# A nanobody interface on a PKD domain-containing protein

The surface covered by this nanobody consists mostly of loops, with nonpolar side chains set among small polar ones and exposed backbone. It belongs to a PKD domain-containing protein from Streptosporangiaceae. All structures and outcomes here come from computation, and no affinity has been measured.

Target: MLTAPPRGQNGLVGLPQWFFLTDGQWTPKSKRLHIGAVWAAATATPERMTISTGDGQTLTCNGPGAAYDTTQPADQQSSTCSHTYQHPASAYRVTVSVTWSGTWRGSGGTGGTLPPITKSVTFPIRVIEAQALVTKG

Starting nanobody: QVQLVESGGGLVQAGGSLRLSCAASGSTSGIFAMGWYRQAPGKQRELVATIDNAGKTDYADSVKGRFTISRDNAKNTVYLQMNSLKPEDTAVYYCRHITYTGSSYRVYWGQGTQVTVSS

Folding the sequences together gives this model.
């Protein structure tokens, strides 16, 4: 999971944090199993990203989010998978959960759905008041 | 190099409305947001409302449902519509512009505009 501003930097009160996944983190995954001539293949597809922001809010994103592209003007790009903190904190506990849908197919031409799977990661975001950075200019 | 000019403050009776404007001049780049802060006498400056480059808004609990932040991108201006005003809303209101350029943060404040709500 990536953010803009990046996870190695402080967040700022009143400045949006963009949440996004890398290209390889939002792709279908497949596995195939064999028992002799009989085989079955399962595919998991990422469907939704849910973010517990650590300040009592939850975001639901229907995609991997958007990375900020420093080569493009700010007014030509945006993200709805973002959150703006109203208060400073030494560590907001952020939990990102991705829900995967599942399907399967078999050597006999059958197939169906599988129960969904949710995978999560938790990391801290430190958020400060912007005044602390004005003196570094 | 962003300059912010606030306008629209004044004296209003409780229950009334005001619209604040914040015109920004200069160019911006990076992830940015504009917003309104307020400072009442003897209190710390507090966040009131923000709007980002996607138009996504956020509000302090004390003003939700009464205040609306909006943006006119063609005029590079942010507005705060304040309805159902209370004496507790009396404060100097400041516009703030903040950006993250990929390597640094830039913060700009306006001069402030007084809002006084009489009972």
């Amino acid at each position: 999971m990536l953010t803009a501003p990046p996870r190695g930097q402080n967040g700022l009160v009143g400045l949006p944090q963009w949440f996004f996944l890398t290209d390889g983190q939002w792709t279908p995954k497949s596995k195939r199993l064999h028992i002799g001539a009989v085989w079955a293949a399962a595919t998991a597809t990422p469907e939704r990203m849910t973010i517990s922001t650590g300040d009592g809010q939850t975001l639901t994103c229907n995609g991997p989010g958007a990375a900020y592209d420093t080569t493009q003007p700010a007014d030509q790009q945006s993200s709805t998978c973002s959150h703006t903190y109203q208060h400073p904190a030494s560590a907001y506990r952020v939990t990102v959960s991705v829900t995967w849908s599942g399907t399967w197919r078999g050597s006999g031409g059958t197939g169906g759905t599988l129960p969904p799977i949710t995978k999560s990661v938790t990391f801290p975001i430190r958020v400060i008041e912007a005044q602390a950075l004005v003196t570094k200019g | 190099q962003v300059q912010l000019v606030e306008s629209g403050g004044g004296l209003v009776q409780a229950g009334g409305s005001l619209r604040l404007s914040c015109a920004a001049s200069g160019s911006t780049s990076g992830i940015f947001a504009m917003g309104w802060y307020r400072q009442a006498p003897g209190k710390q400056r507090e966040l009131v409302a923000t709007i980002d480059n996607a138009g996504k808004t956020d509000y302090a609990d004390s003003v939700k449902g009464r205040f609306t932040i909006s943006r006119d991108n063609a005029k590079n201006t942010v507005y705060l519509q304040m309805n159902s005003l209370k004496p507790e809303d009396t404060a100097v209101y400041y516009c703030r512009h903040i950006t993250y350029t990929g390597s640094s943060y830039r913060v700009y404040w306006g001069q402030g505009t007084q809002v006084t709500v009489s009972s």

Numbering runs sequentially along each chain and follows no antibody scheme. Every edit is in the binder, and each trial is compared with the parent, the best design up to that point.

## CDR1 and its neighbouring loops

Trial 1 combines Phe32Ile, Ala33Leu and Arg96Ser. In the parent, Phe32 rests on target Ala74, Ala33 grazes target Gly14 and Pro16, and Arg96 in CDR3 hydrogen-bonds to the backbone of target Val13. This variant is predicted to bind much less tightly than the parent. No reliable pose emerges, but serine is probably too short to replace arginine's bond.

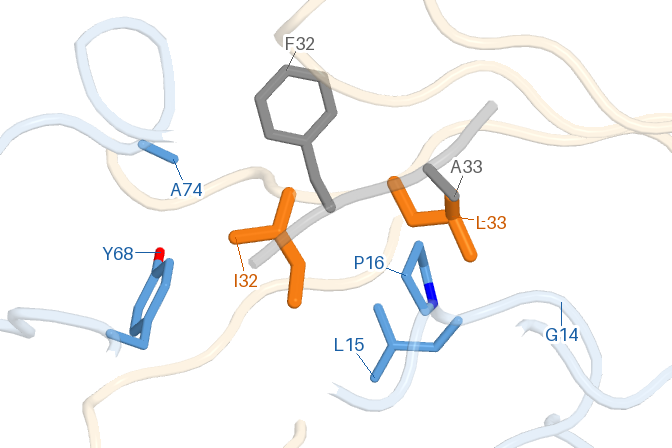
Phe32Ile and Ala33Leu near target Pro16 and Ala74, with old side chains gray, new ones orange and target residues blue. Throughout, dashed lines are the polar contacts of just the one model drawn; the text follows the consensus of the predictions, so the two can differ.

Trial 2 makes Gly30Lys, Asn53Tyr and Thr99Val. The Gly30 backbone bonds to target Tyr68, Asn53 in CDR2 bonds to the backbone of target Ala74, and Thr99 brushes target Leu15. The edits are expected to lower affinity. The placement becomes uncertain, perhaps because larger side chains at 30 and 53 disturb those hydrogen bonds.

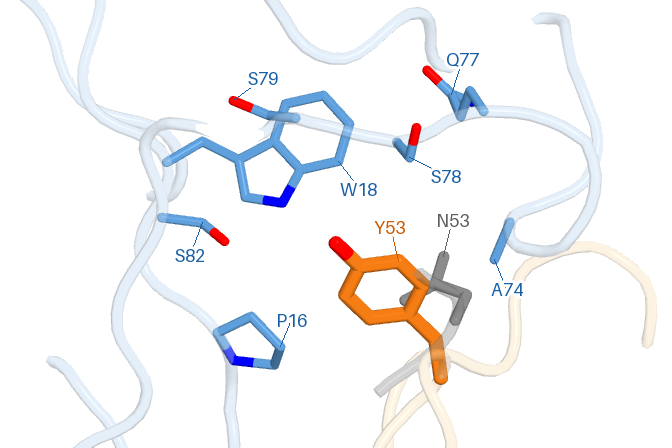
Asn53Tyr near target Ala74, Gln77 and Ser78.

Trial 3 alters CDR2 through Thr50Arg, Ala54Ser and Lys56Asp. Thr50 lies lightly against target Gly14 and Thr84, and Ala54 against target Ser78 and Ser79, while Lys56 bonds to the backbone of target Ser82. Relative to the parent, the set is predicted to strongly disfavor complex formation. No dependable structure results, though aspartate could not replace lysine as a donor to a backbone carbonyl.

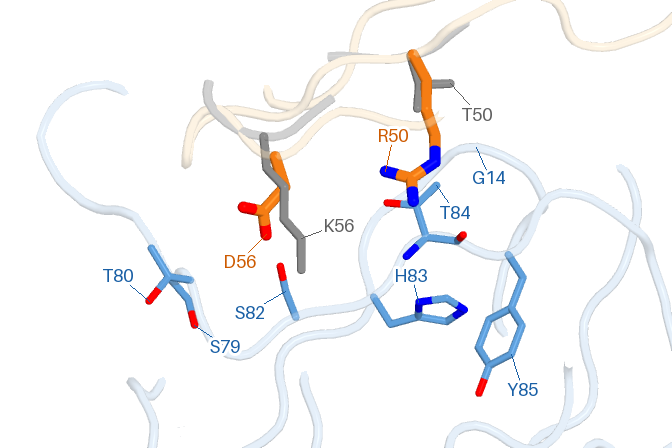
Thr50Arg and Lys56Asp, laid onto the parent's pose, near target Gly14, Ser82 and Thr84.

Trial 4 introduces Phe32Asp, Ala54Leu and Tyr100Asp. Besides the contacts of positions 32 and 54 above, Tyr100 packs against target Pro5, Pro6 and Gln9 and hydrogen-bonds to Gln9. The edits are predicted to render the binder far less potent. Its position is unresolved, and replacing aromatic rings with short, charged groups plausibly sacrifices nonpolar packing.

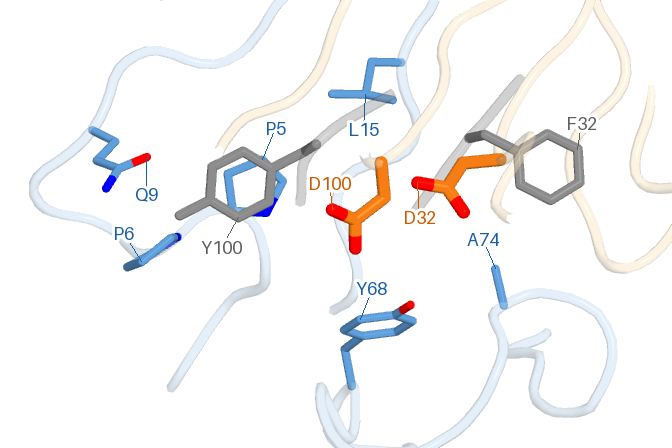
Tyr100Asp and Phe32Asp, laid onto the parent's pose, near target Pro5, Gln9 and Ala74.

Trial 5 makes Ile31Leu, Phe32Tyr and Thr101Asp. Ile31 lies against target Ala4, Pro16, Trp18 and Tyr68, Phe32 meets target Ala74, and Thr101 skims target Thr70. The binder bearing these edits is predicted to engage the target more tightly, and becomes the parent.

CDR1 rearranges. Leu31 withdraws to a faint contact with target Ala74, while Tyr32 packs on target Leu15, Pro16 and Tyr68 and hydrogen-bonds to Trp18 and the Pro16 backbone. Asp101 has no stable partner. Tyrosine likely suits this patch because its ring covers nonpolar surface while its hydroxyl satisfies polar groups, although the trial does not separate the edits.

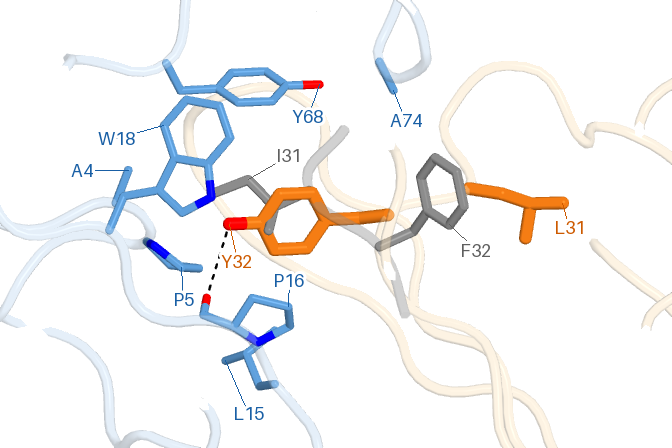
Phe32Tyr and Ile31Leu near target Pro16, Trp18 and Tyr68.

## CDR2 and the adjoining central patch

Trial 6 combines Thr50Ile, Asn53Ser and Tyr59Leu. Thr50 still grazes target Gly14 and Thr84, Asn53 bonds to target backbone at Ala74 and Gln77, and the Tyr59 backbone bonds to target Gln86. Once these edits are made, the predicted interaction is severely undermined. The complex cannot be placed with confidence; serine may fall short of the groups that asparagine reaches.

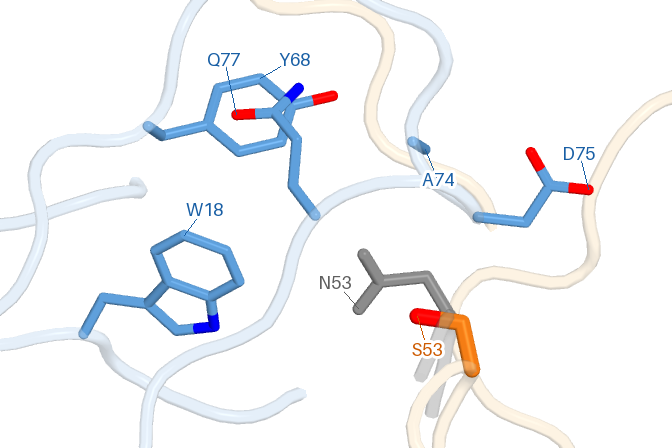
Asn53Ser near target Ala74 and Gln77.

Trial 7 makes only Asp58Asn, at a CDR2 residue that now just touches target Thr84. Taken alone, this variant is predicted to bind more tightly than the parent, and it is carried forward. Asn58 lightly contacts target Thr84 and Gln86. So small a difference does not explain the gain, though a neutral amide may be easier than a carboxylate to shield from water.

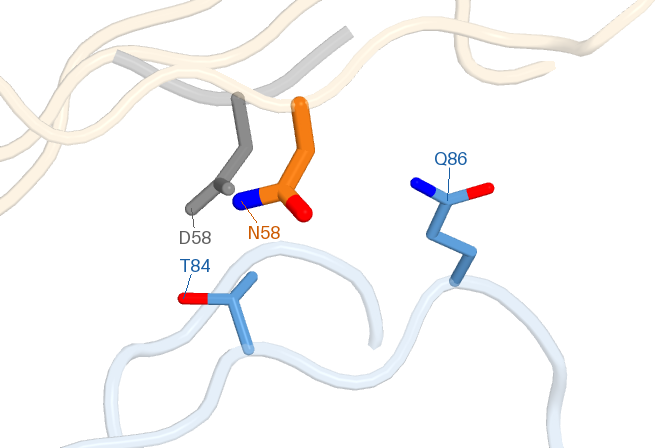
Asp58Asn beside target Thr84 and Gln86.

Trial 8 pairs Tyr32Phe with Thr99Asp. Tyr32 holds its hydrogen bonds and packs on target Leu15, Pro16, Trp18, Tyr68 and Ala74, whereas Thr99 has no persistent contact. The pair is expected to lower affinity sharply. Phe32 retains only target Ala74, and Leu31 moves onto target Trp18, recalling the starting arrangement. The hydroxyl may be what seats the ring, but Asp99, now a charge beside target Leu15, could share the blame.

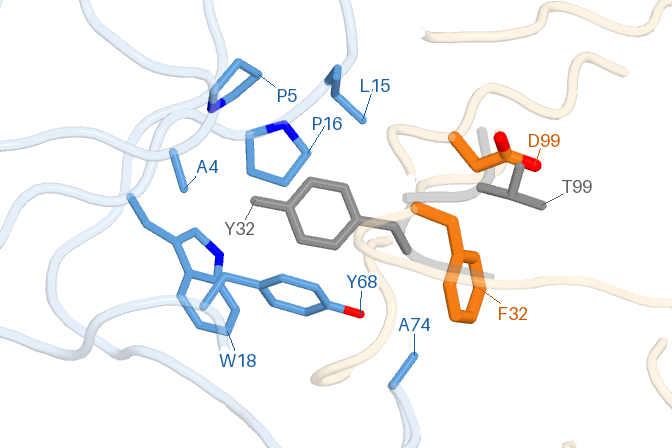
Tyr32Phe and Thr99Asp near target Leu15, Pro16 and Trp18.

Trial 9 makes Thr50Ser and Lys56Gln, at residues that respectively graze target Gly14 and Thr84 and bond to the target Ser82 backbone. As modelled, these edits seem to strongly disfavor complex formation. No trustworthy pose is found. Lysine's reach and charge may matter, or threonine's methyl group.

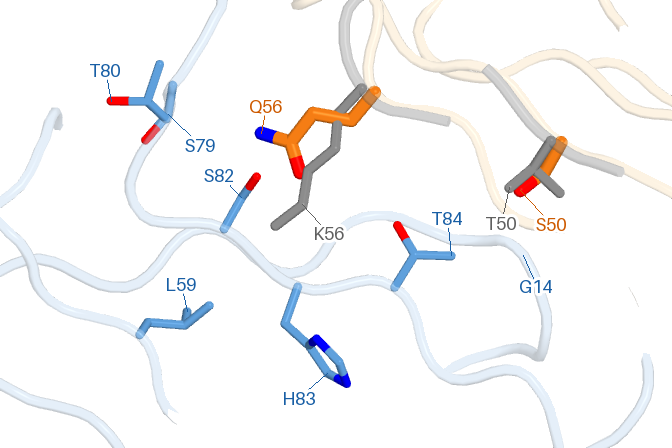
Lys56Gln and Thr50Ser near target Gly14, Ser82 and Thr84.

## The Pro16 patch and its flanks

Trial 10 makes only Tyr32Glu, replacing the ring that lies among target Leu15, Pro16, Trp18 and Tyr68. The edit is predicted to render the binder much less potent. Glu32 touches only target Ala74, and binder Ser29 loses its backbone bond to that residue. Polarity alone evidently cannot stand in for a ring that both packs and donates a hydrogen bond.

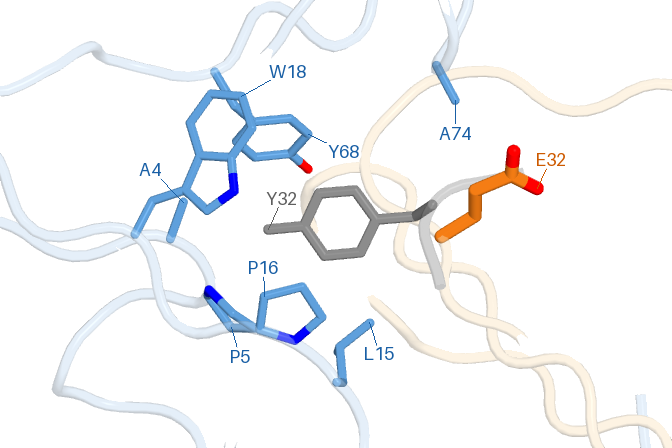
Tyr32Glu near target Pro16, Trp18 and Ala74.

Trial 11 pairs Ala33Leu with Tyr105Phe. Ala33 sits against target Pro16, while Tyr105 in CDR3 covers target Pro5, Leu12 and Leu15 and bonds to the Asn10 backbone. This binder is expected to engage the target far less tightly than the parent. Its pose is indeterminate. Leucine may crowd Pro16, which would also fit trial 1, and phenylalanine lacks a hydroxyl for bonding.

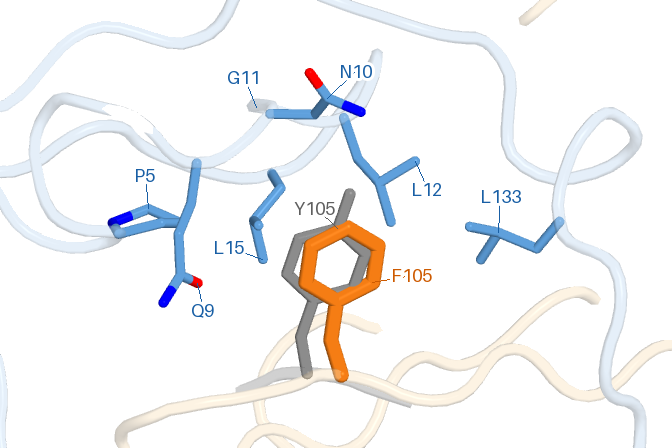
Tyr105Phe near target Asn10, Leu12 and Leu15.

Trial 12 introduces Thr28Ile, Asp52Gly and Asn53His. Thr28 brushes target Asp75, Asp52 packs against target Pro16, and Asn53 bonds to the target Ala74 backbone. With these edits, the modelled interaction is greatly weakened. No convincing arrangement remains; glycine may leave a gap at Pro16, and histidine may not reproduce asparagine's bonding geometry.

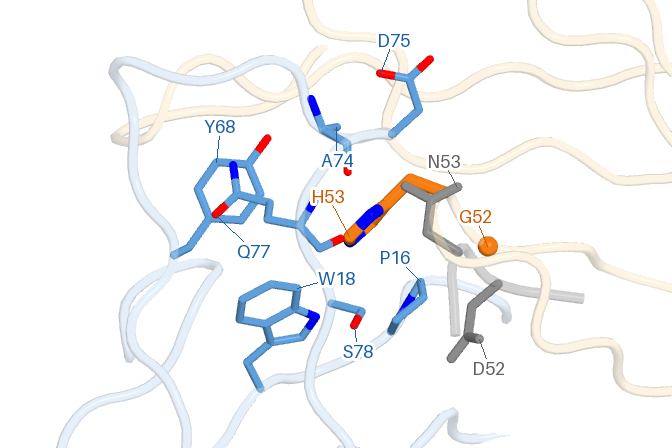
Asn53His and Asp52Gly near target Pro16 and Ala74.

Trial 13 makes Ser29Asp and Val107Phe. Ser29 forms backbone-to-backbone bonds with target Ala74 and Asp75, and Val107 grazes target Leu12 and Leu133. The variant is predicted to bind far less tightly than the parent. Without a credible pose, repulsion from target Asp75 and crowding by the new ring are both only possibilities.

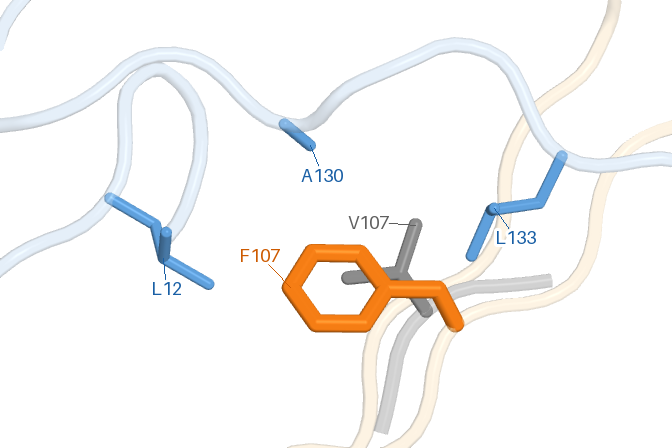
Val107Phe near target Leu12, Ala130 and Leu133.

Trial 14 combines Leu31Trp, Tyr59Val and Gly102Arg. Leu31 skims target Ala74 and Asp75, Gly102 skims target Tyr68 and Thr70, and the Tyr59 backbone bonds to target Gln86. The edits are expected to lower affinity substantially. Trp31 packs on target Asp75, Val59 loses the Gln86 bond, and Arg102 finds no lasting partner. Binder Tyr32 also loses its packing on target Tyr68, suggesting that the added bulk displaces CDR1.

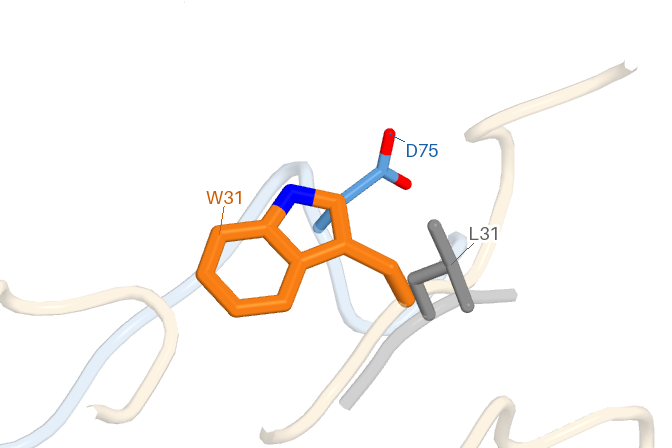
Leu31Trp beside target Asp75.

## The serine loop and CDR3

Trial 15 makes only Ala54Leu, where alanine lightly meets target Ser78 and Ser79. Relative to the parent, the edit is predicted to strongly disfavor complex formation. Leu54 packs on target Ser78, but binder Ser29 and Tyr32 lose their bonds to the backbone of target Ala74 and Pro16, respectively. A large nonpolar group here probably shifts the binder away from more valuable contacts.

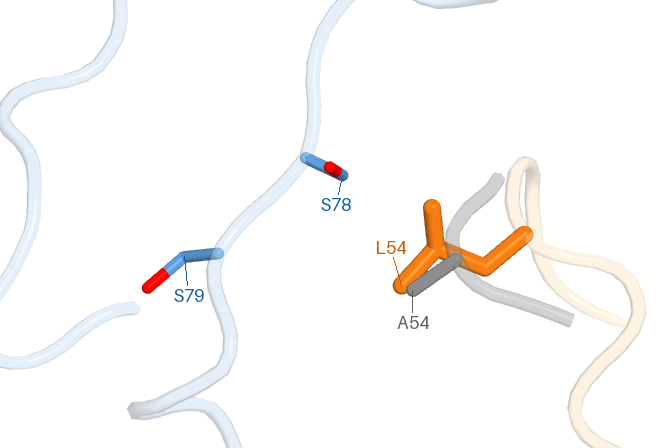
Ala54Leu beside target Ser78 and Ser79.

Trial 16 pairs Ala54Ser, at the same site, with Ser103Phe, where the binder backbone bonds to target Gln9. The edits are predicted to render the binder more potent, and both pass into the parent. Ser54 packs on target Ser78 and bonds to the Ser79 backbone, while Phe103 keeps the Gln9 bond and adds packing on target Thr70. Either could explain the gain. Ala54Ser also appears in trial 3, where its companion edits may have masked any benefit.

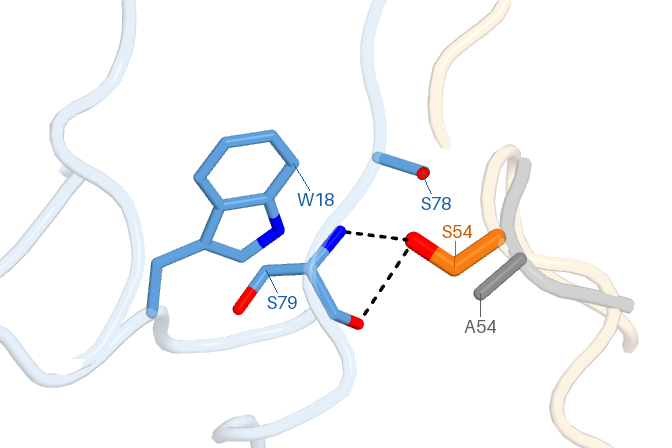
Ala54Ser near target Trp18, Ser78 and Ser79.

Trial 17 makes Tyr32Trp, Arg96Tyr and Tyr100Met. Tyr32 occupies the target's Pro16 patch, Arg96 bonds to the target Val13 backbone, and Tyr100 now lies on target Pro5 and Tyr68, with a backbone bond to the latter. This binder is predicted to engage the target less tightly than the parent.

Trp32 keeps the Pro16 bond and most packing, but loses target Leu15 and the bond to target Trp18. Tyr96 bonds to the target Gly14 backbone instead, and Met100 retains the packing without the Tyr68 bond. Binder Ser29 also loses its backbone pairing. The substitutes appear to fill the space while matching its polar groups less well.

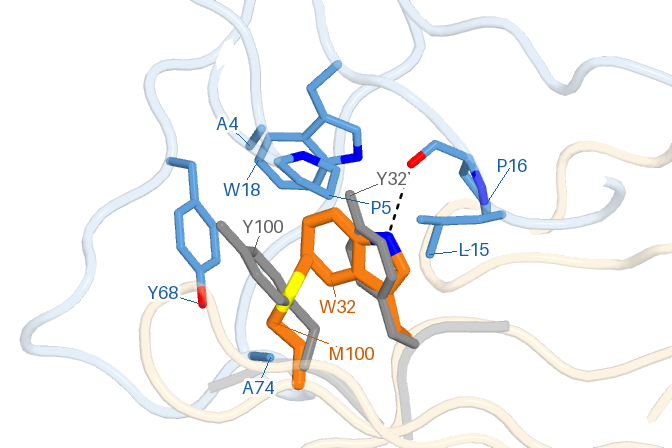
Tyr32Trp and Tyr100Met near target Pro5, Pro16, Trp18 and Tyr68.

Trial 18 makes only Phe103Tyr, at the residue contacting target Gln9 and Thr70. Once this edit is made, the predicted interaction is about the same as in the parent, which is retained. Tyr103 keeps both contacts, and its hydroxyl apparently finds nothing further to bond with.

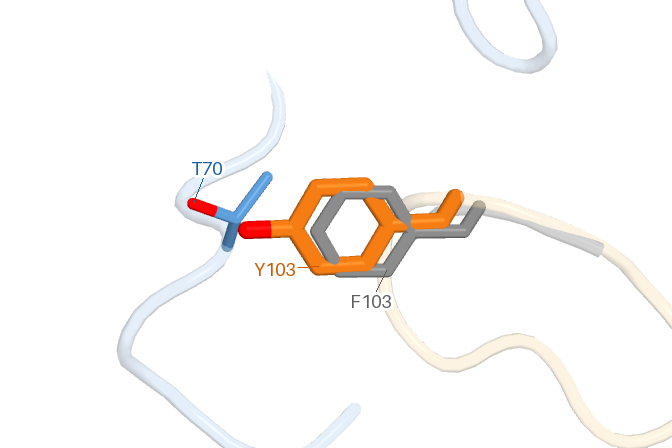
Phe103Tyr beside target Thr70.

## What the target wants from a binder

The best design is that of trial 16, carrying Ile31Leu, Phe32Tyr, Ala54Ser, Asp58Asn, Thr101Asp and Ser103Phe. Its interface is modelled with confidence, and it is predicted to bind far better than the starting nanobody.

Final nanobody: QVQLVESGGGLVQAGGSLRLSCAASGSTSGLYAMGWYRQAPGKQRELVATIDNSGKTNYADSVKGRFTISRDNAKNTVYLQMNSLKPEDTAVYYCRHITYDGFSYRVYWGQGTQVTVSS

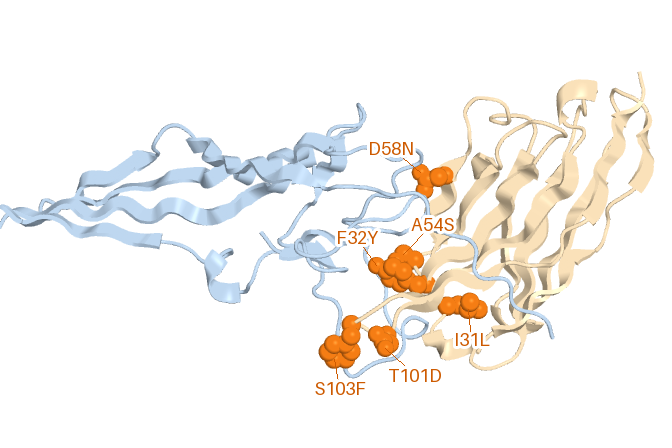
The final complex, with the target pale blue, the binder pale orange and side chains that differ from the start as orange spheres.

The predictions favor tyrosine at binder position 32, where it packs among target Leu15, Pro16, Trp18 and Tyr68 and forms hydrogen bonds. In CDR2 they favor neutral asparagine over aspartate at 58, and a small residue at 54, where serine reaches the target backbone. Phenylalanine and tyrosine serve about equally at 103.

Binder Ile98 and Tyr105 cover target Leu12 and Leu15, and Tyr100 covers target Pro5 and Tyr68. Around this nonpolar core, binder Ser29, Asn53, Lys56 and Arg96 bond to exposed target backbone. These residues are sensible to keep, although none is tested alone. The clearest things to avoid, according to the predictions, are glutamate in place of the ring at 32 and leucine at 54; grouped edits also caution against bulk at 33 and against giving up the backbone-binding side chains at 53 and 56.